# Side-chain replacements in a minibinder against UPF0250 protein SD28_04840

The target is UPF0250 protein SD28_04840 from Francisellaceae, or possibly one domain of it: MSEQEQKETFFEFPCQFPIKIMANPQKETVEFILGVFEKYVPNHEKIDFKTKESKTGKYISITAIFEADSKEQLDNIYKEISAYPEVHMVL

The starting binder has 87 residues: GVLLEVTMDFEDLNQAEAAKAVVELLKSLGYNFNAELLEEAVEEYEEEIGELINIRILQRLDDGARLTVLFKKKDGNRIRAIVTIEQ

The predicted pose of the binder on its target:
């Protein structure tokens, strides 16, 4: 197991995990992001989503706080969201 | 493939200051990335959520490469930033 993977599994699952996404403010982009959480999070209807304009107004900021079940689940979510062309940053 | 991997260690900086140092490094190396967005996102995360320790920051560059910044807390409250650019 890589050193990076070992350090990234310091979280005890399940846990409440925040992900912040900075993206272009199109409706299709928001729908894509919500779809990724629907795909990987069993109780996605209970996810606390917070959406706002970024500080500069150039982007939309979406924050999801949800119950994460495993490192593999998180990695899949990060991978799919960061691969979407209209998403610029995932934290 | 990996285009860049740099590890930076900071002793007396918080994450926002460390992010600025990462931005300055990337500029000095000539990478074209959205520095304003990176700094903004780190500040908003700290204000709204908290520390970015052991969390990976991902940004896609205009040429399709991916920038990753990973902050780790080290002994003595030092911060390590691991900066990777991949195709």

The site centres on target strands that present hydrophobic Pro18, Met22, Met89 and Leu91 beside basic Lys20 and Lys52. A helix carrying Tyr78 and a loop carrying Phe10 and Phe11 also contribute. The binder meets this surface mainly through its second helix and second strand.

All structures and changes in binding here are computed predictions, unconfirmed by experiment. Each mutant carries one replacement in the binder and is compared with the parent sequence, meaning the best design up to that point.

## 1. Leu52 to Val

Leu52 sits in a binder loop against target Leu91. Shortening it to valine is predicted to be tolerated, and the parent sequence stands. Valine keeps no stable contact with the target, which suggests that this leucine contact contributes little.

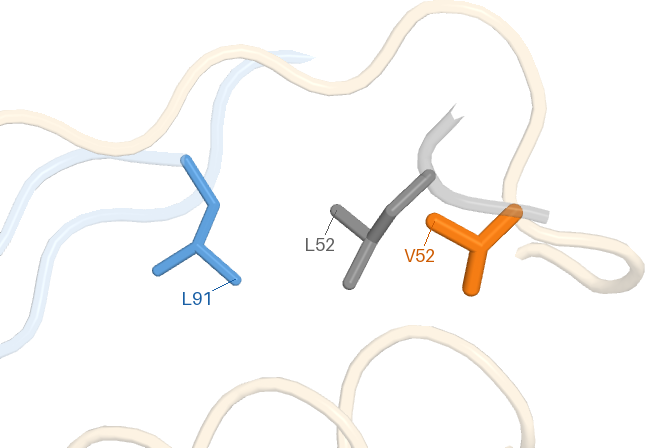
Leu52 to Val near target Leu91, with the old side chain gray, the new one orange and target residues blue. The close-ups each come from a single predicted structure, whose polar contacts are dashed; the discussion ignores those that don't recur across predictions.

## 2. Glu48 to Gly

Glu48, in the second helix, forms salt bridges with target Lys20 and Lys52. Glycine here is predicted to be severely damaging and is not kept. The mutant cannot be placed reliably on the target. Glycine both removes the charge and tends to loosen helices, and either effect could be responsible.

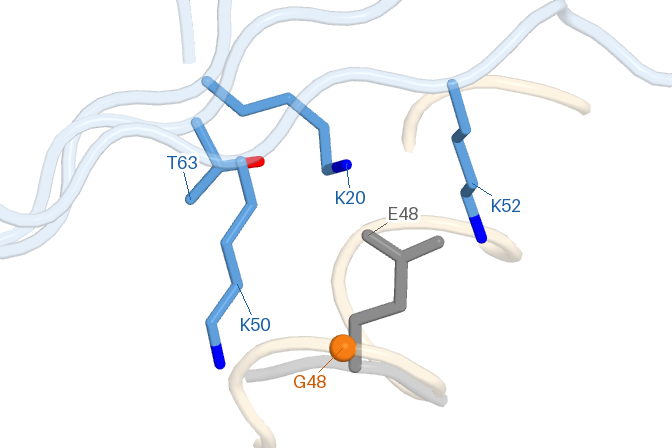
Glu48 to Gly, with target Lys20, Lys50, Lys52 and Thr63.

## 3. Arg66 to Glu

On the third strand, Arg66 only grazes target Ser82. The charge reversal is predicted to be tolerated, leaving the parent sequence unchanged. Glu66 hydrogen-bonds to that serine, while binder Leu52 and Gln59 lose their packing, so small gains and losses may cancel.

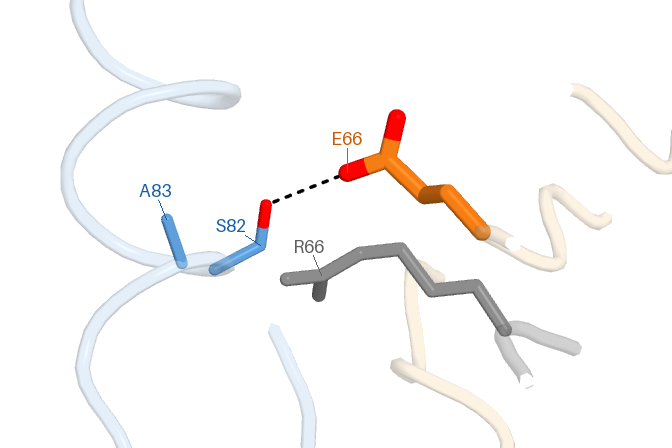
Arg66 to Glu beside target Ser82 and Ala83.

## 4. Ile49 to Tyr

Ile49, in the second helix, rests on target Pro18. Tyrosine is predicted to be strongly damaging, so isoleucine stays. The ring retains the proline contact and reaches target Thr63 and Ile65, but contacts shift elsewhere, and binder Glu36 loses its salt bridge to target Lys58. The extra bulk may unsettle the helix even though it touches more of the target.

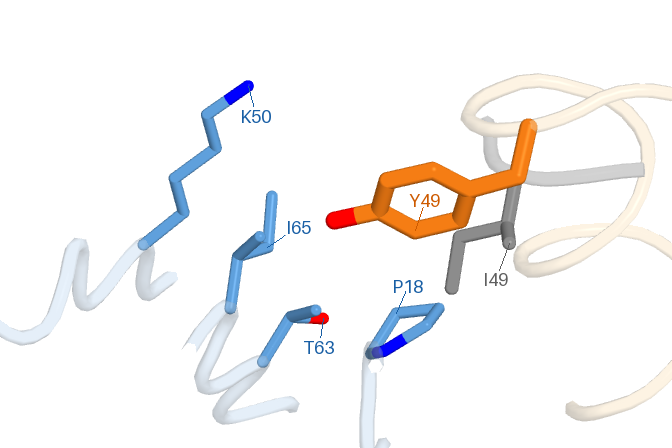
Ile49 to Tyr among target Pro18, Lys50, Thr63 and Ile65.

## 5. Ile55 to Asp

Loop residue Ile55 makes only glancing contact with target Tyr78 and Leu91. Aspartate is predicted to be advantageous, and this mutant becomes the parent sequence. Asp55 lies against target Phe11. Among other shifts, binder Glu44 gains a hydrogen bond to target Ser61, and binder Tyr45 meets target Pro18. Aspartate is no natural partner for a phenyl ring, so the benefit may come from a loop shape that seats the binder better.

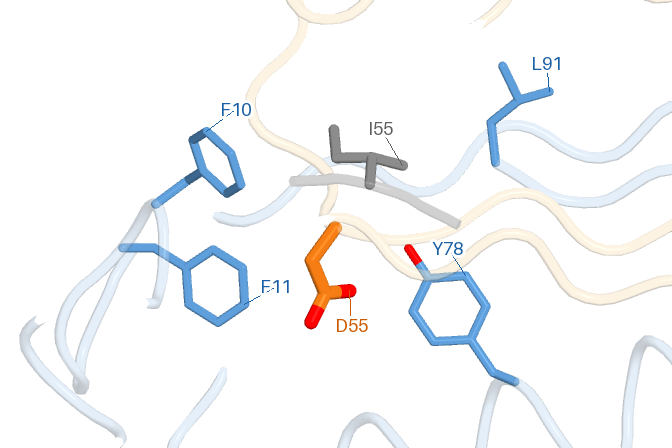
Ile55 to Asp, with target Phe10, Phe11, Tyr78 and Leu91.

## 6. Lys73 to Glu

Lys73, on the third strand, pairs backbone to backbone with target Glu8, hydrogen-bonds to the backbone of target Thr9 and leans on target Glu8 and Phe10. Glutamate is predicted to be tolerated but is not adopted. These contacts fall away, as does the salt bridge from binder Lys74 to target Glu8, suggesting that this edge of the interface bears little load.

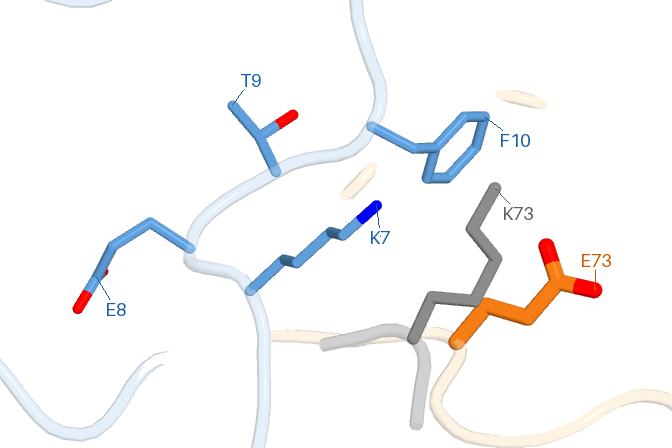
Lys73 to Glu alongside target Lys7, Glu8, Thr9 and Phe10.

## 7. Arg56 to Lys

From the second strand, Arg56 forms a salt bridge with target Asp75, lies against target Tyr78 and sits near the like charge of target Lys71. The replacement is predicted to be damaging, and arginine is retained. Lysine preserves both charge interactions but loses the tyrosine. Arginine's flat guanidinium group probably suits that ring, and a new hydrogen bond to the tyrosine from binder Asn54 does not appear to compensate.

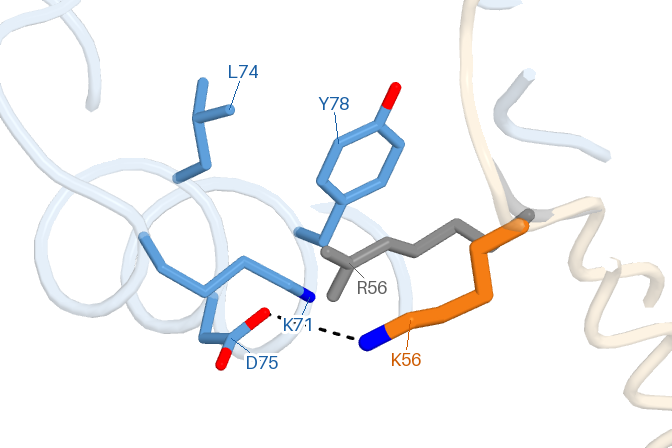
Arg56 to Lys facing target Lys71, Leu74, Asp75 and Tyr78.

## 8. Phe71 to Ile

Phe71, on the third strand, touches target Phe10. Isoleucine is predicted to be tolerated, without displacing the parent sequence. It reaches the same ring, so an aromatic side chain seems unnecessary here.

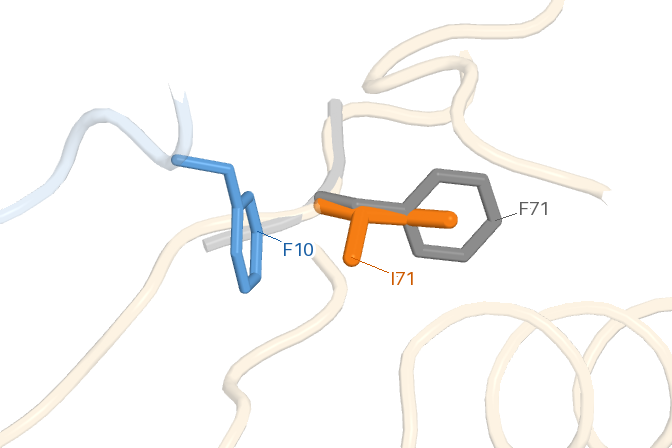
Phe71 to Ile next to target Phe10.

## 9. Phe33 to Glu

Phe33, in the second helix, has no persistent contact with the target. Glutamate is predicted to be highly advantageous and joins Asp55 in the parent sequence. Glu33 itself only brushes target Lys58. Elsewhere, binder Ala41 and Ile49 gain packing against target Met89 and Thr63 respectively, and binder Arg60 hydrogen-bonds to the backbone of target Val87. Trading an unused hydrophobic group for an acid near a lysine may help, but the direct contact does not explain so large an effect.

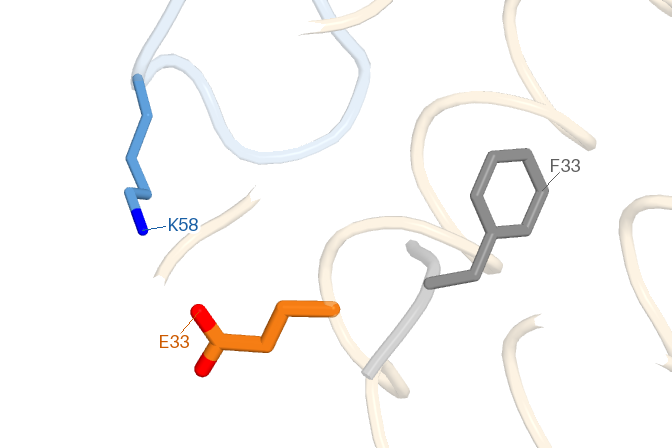
Phe33 to Glu near target Lys58, with the previous binder superimposed on the new pose.

## 10. Leu58 to Gly

Leu58, on the second strand, nestles against target Tyr78 and Ser82 while its backbone pairs with target Val90. Removing the side chain is predicted to be damaging, so leucine remains. Glycine keeps the backbone hydrogen bond, pointing to lost packing, and perhaps a floppier strand, as the cause.

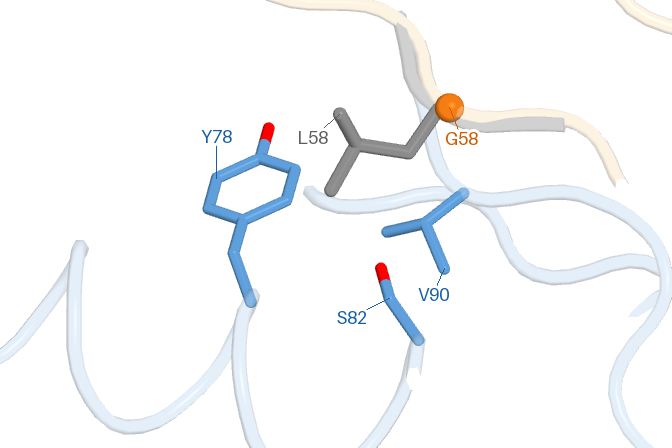
Leu58 to Gly, with target Tyr78, Ser82 and Val90.

## 11. Leu38 to Pro

Leu38 extends from the second helix onto target Met89. Proline is predicted to be very damaging and is discarded. No dependable bound arrangement emerges. Proline lacks the amide hydrogen needed within a helix, so it likely distorts this one besides removing the leucine contact.

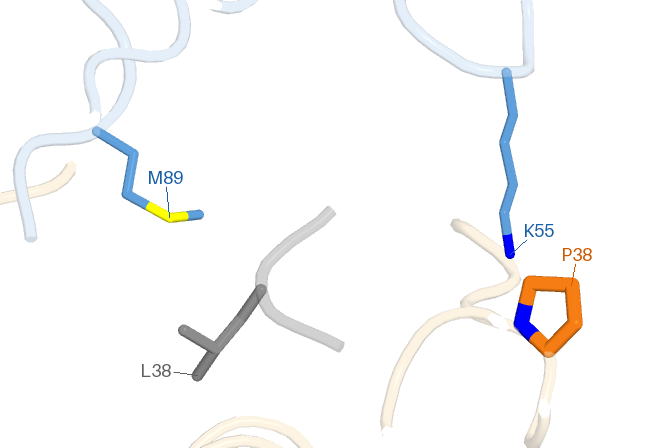
Leu38 to Pro near target Lys55 and Met89, with the mutant overlaid on the pose of the parent sequence.

## 12. Arg60 to Ser

Arg60, on the second strand, hydrogen-bonds to the target backbone at Ser82, Ala83, Tyr84 and Val87. It also contacts target His88 and pairs with its backbone. Serine is predicted to be tolerated, though it is not carried forward. Only the backbone pairing survives, so the arginine's elaborate network seems dispensable.

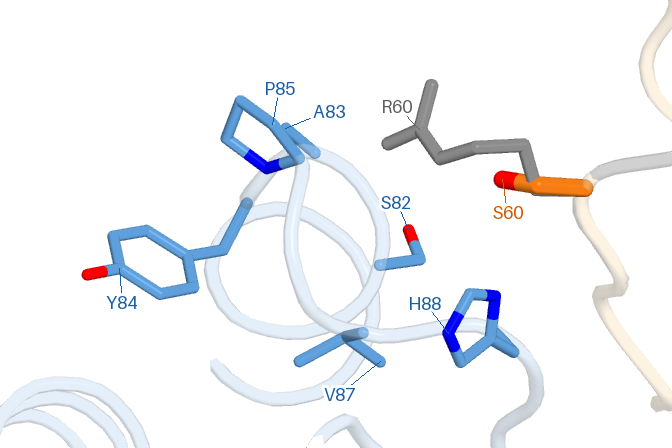
Arg60 to Ser, with target Ser82, Ala83, Tyr84, Pro85, Val87 and His88.

## 13. Asn54 to Leu

Loop residue Asn54 hydrogen-bonds to target Tyr78 and to the backbone of target Leu91, against which it also rests. Leucine is predicted to be advantageous and enters the parent sequence. It gives up the hydrogen bonds but stays against target Leu91, while binder Ile53 and Asp55 gain contact with target Phe11 and Phe17 respectively. A nonpolar side chain plausibly settles the loop better in these hydrophobic surroundings.

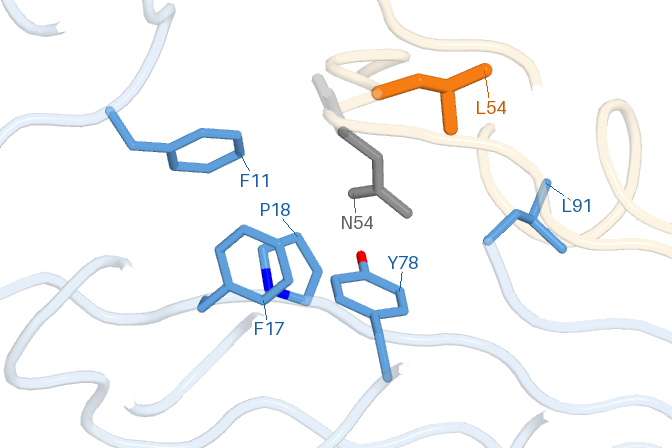
Asn54 to Leu among target Phe11, Phe17, Pro18, Tyr78 and Leu91.

## 14. Ile53 to Leu

In the same loop, Ile53 contacts target Phe10 and Phe11. Its isomer leucine is predicted to be tolerated, and the parent sequence holds. Leu53 touches target Phe11 and Pro18, apparently an even exchange of hydrophobic partners.

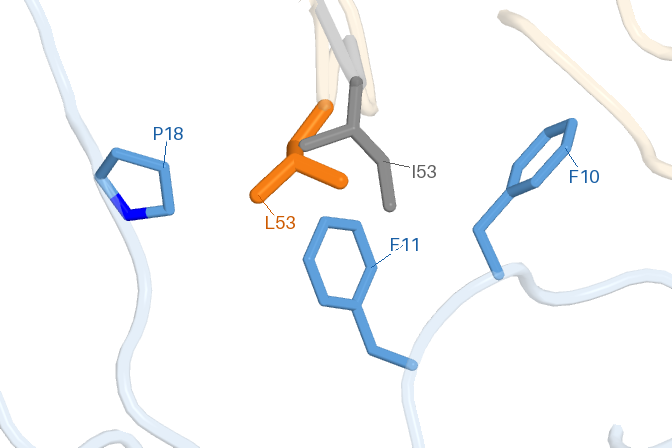
Ile53 to Leu beside target Phe10, Phe11 and Pro18.

## 15. Glu48 to Asp

In the current parent sequence, helix residue Glu48 only skims target Lys52 and Thr63. The shorter acid is predicted to be tolerated and is not taken up. Asp48 forms salt bridges with target Lys20 and Lys52 for no clear gain, hinting that glycine's earlier effect involves more than losing those bridges.

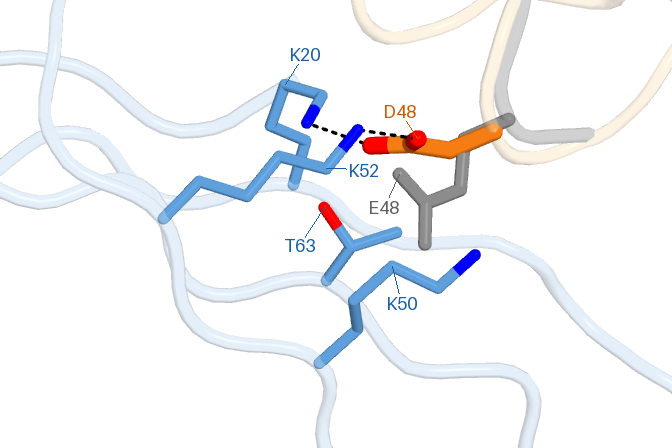
Glu48 to Asp, with target Lys20, Lys50, Lys52 and Thr63.

## 16. Gln59 to Ile

Gln59, on the second strand, lies against target Met89. Isoleucine is predicted to be tolerated, and glutamine stays. Ile59 touches the same methionine while binder Ala41 loses it, so the added hydrophobicity may simply redistribute the packing.

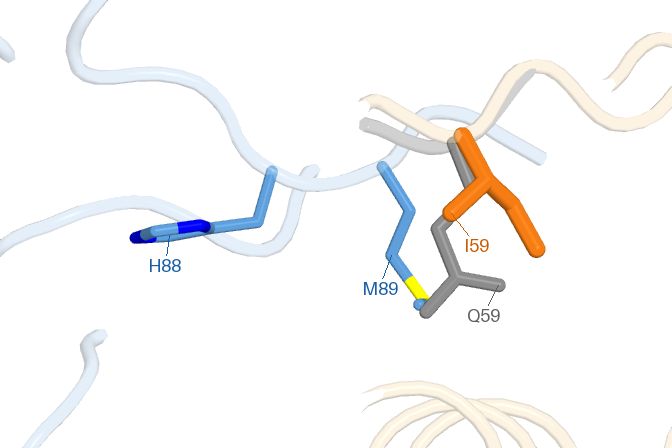
Gln59 to Ile next to target His88 and Met89.

## The best design and what the target favors

The best design combines Phe33 to Glu, Asn54 to Leu and Ile55 to Asp: GVLLEVTMDFEDLNQAEAAKAVVELLKSLGYNENAELLEEAVEEYEEEIGELILDRILQRLDDGARLTVLFKKKDGNRIRAIVTIEQ

It is predicted to bind far better than the starting binder, and its interface is modelled with confidence.

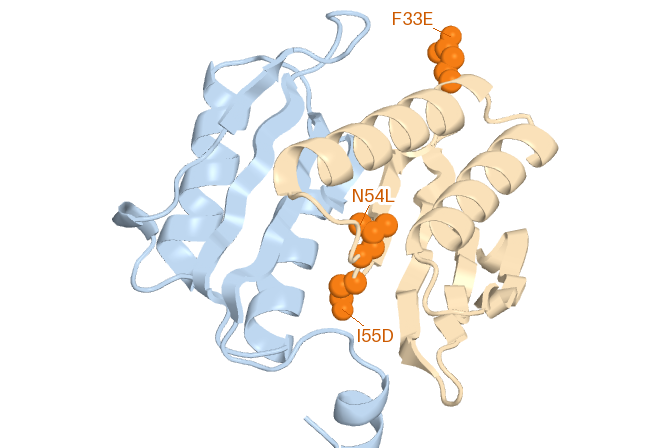
The whole final complex, with the target pale blue, the binder pale orange and side chains that differ from the start as orange spheres.

The predictions favor an intact second helix, with nonpolar Leu37, Leu38 and Ala41 covering the target's Met22, Met89 and Leu91 patch, and Tyr45 and a modestly sized Ile49 on target Pro18. Acids at binder positions 33, 44 and 48 suit the nearby target lysines. On the second strand, the favored arrangement has Arg56 and Leu58 against target Tyr78, with backbone pairing to target His88 and Val90. The preceding loop does best with isoleucine or leucine at 53, leucine at 54 and aspartate at 55.

Binder positions 52, 59, 60, 66, 71 and 73 accept the replacements tried. The predictions disfavor proline at 38, glycine at 48 or 58, bulky tyrosine at 49 and lysine at 56.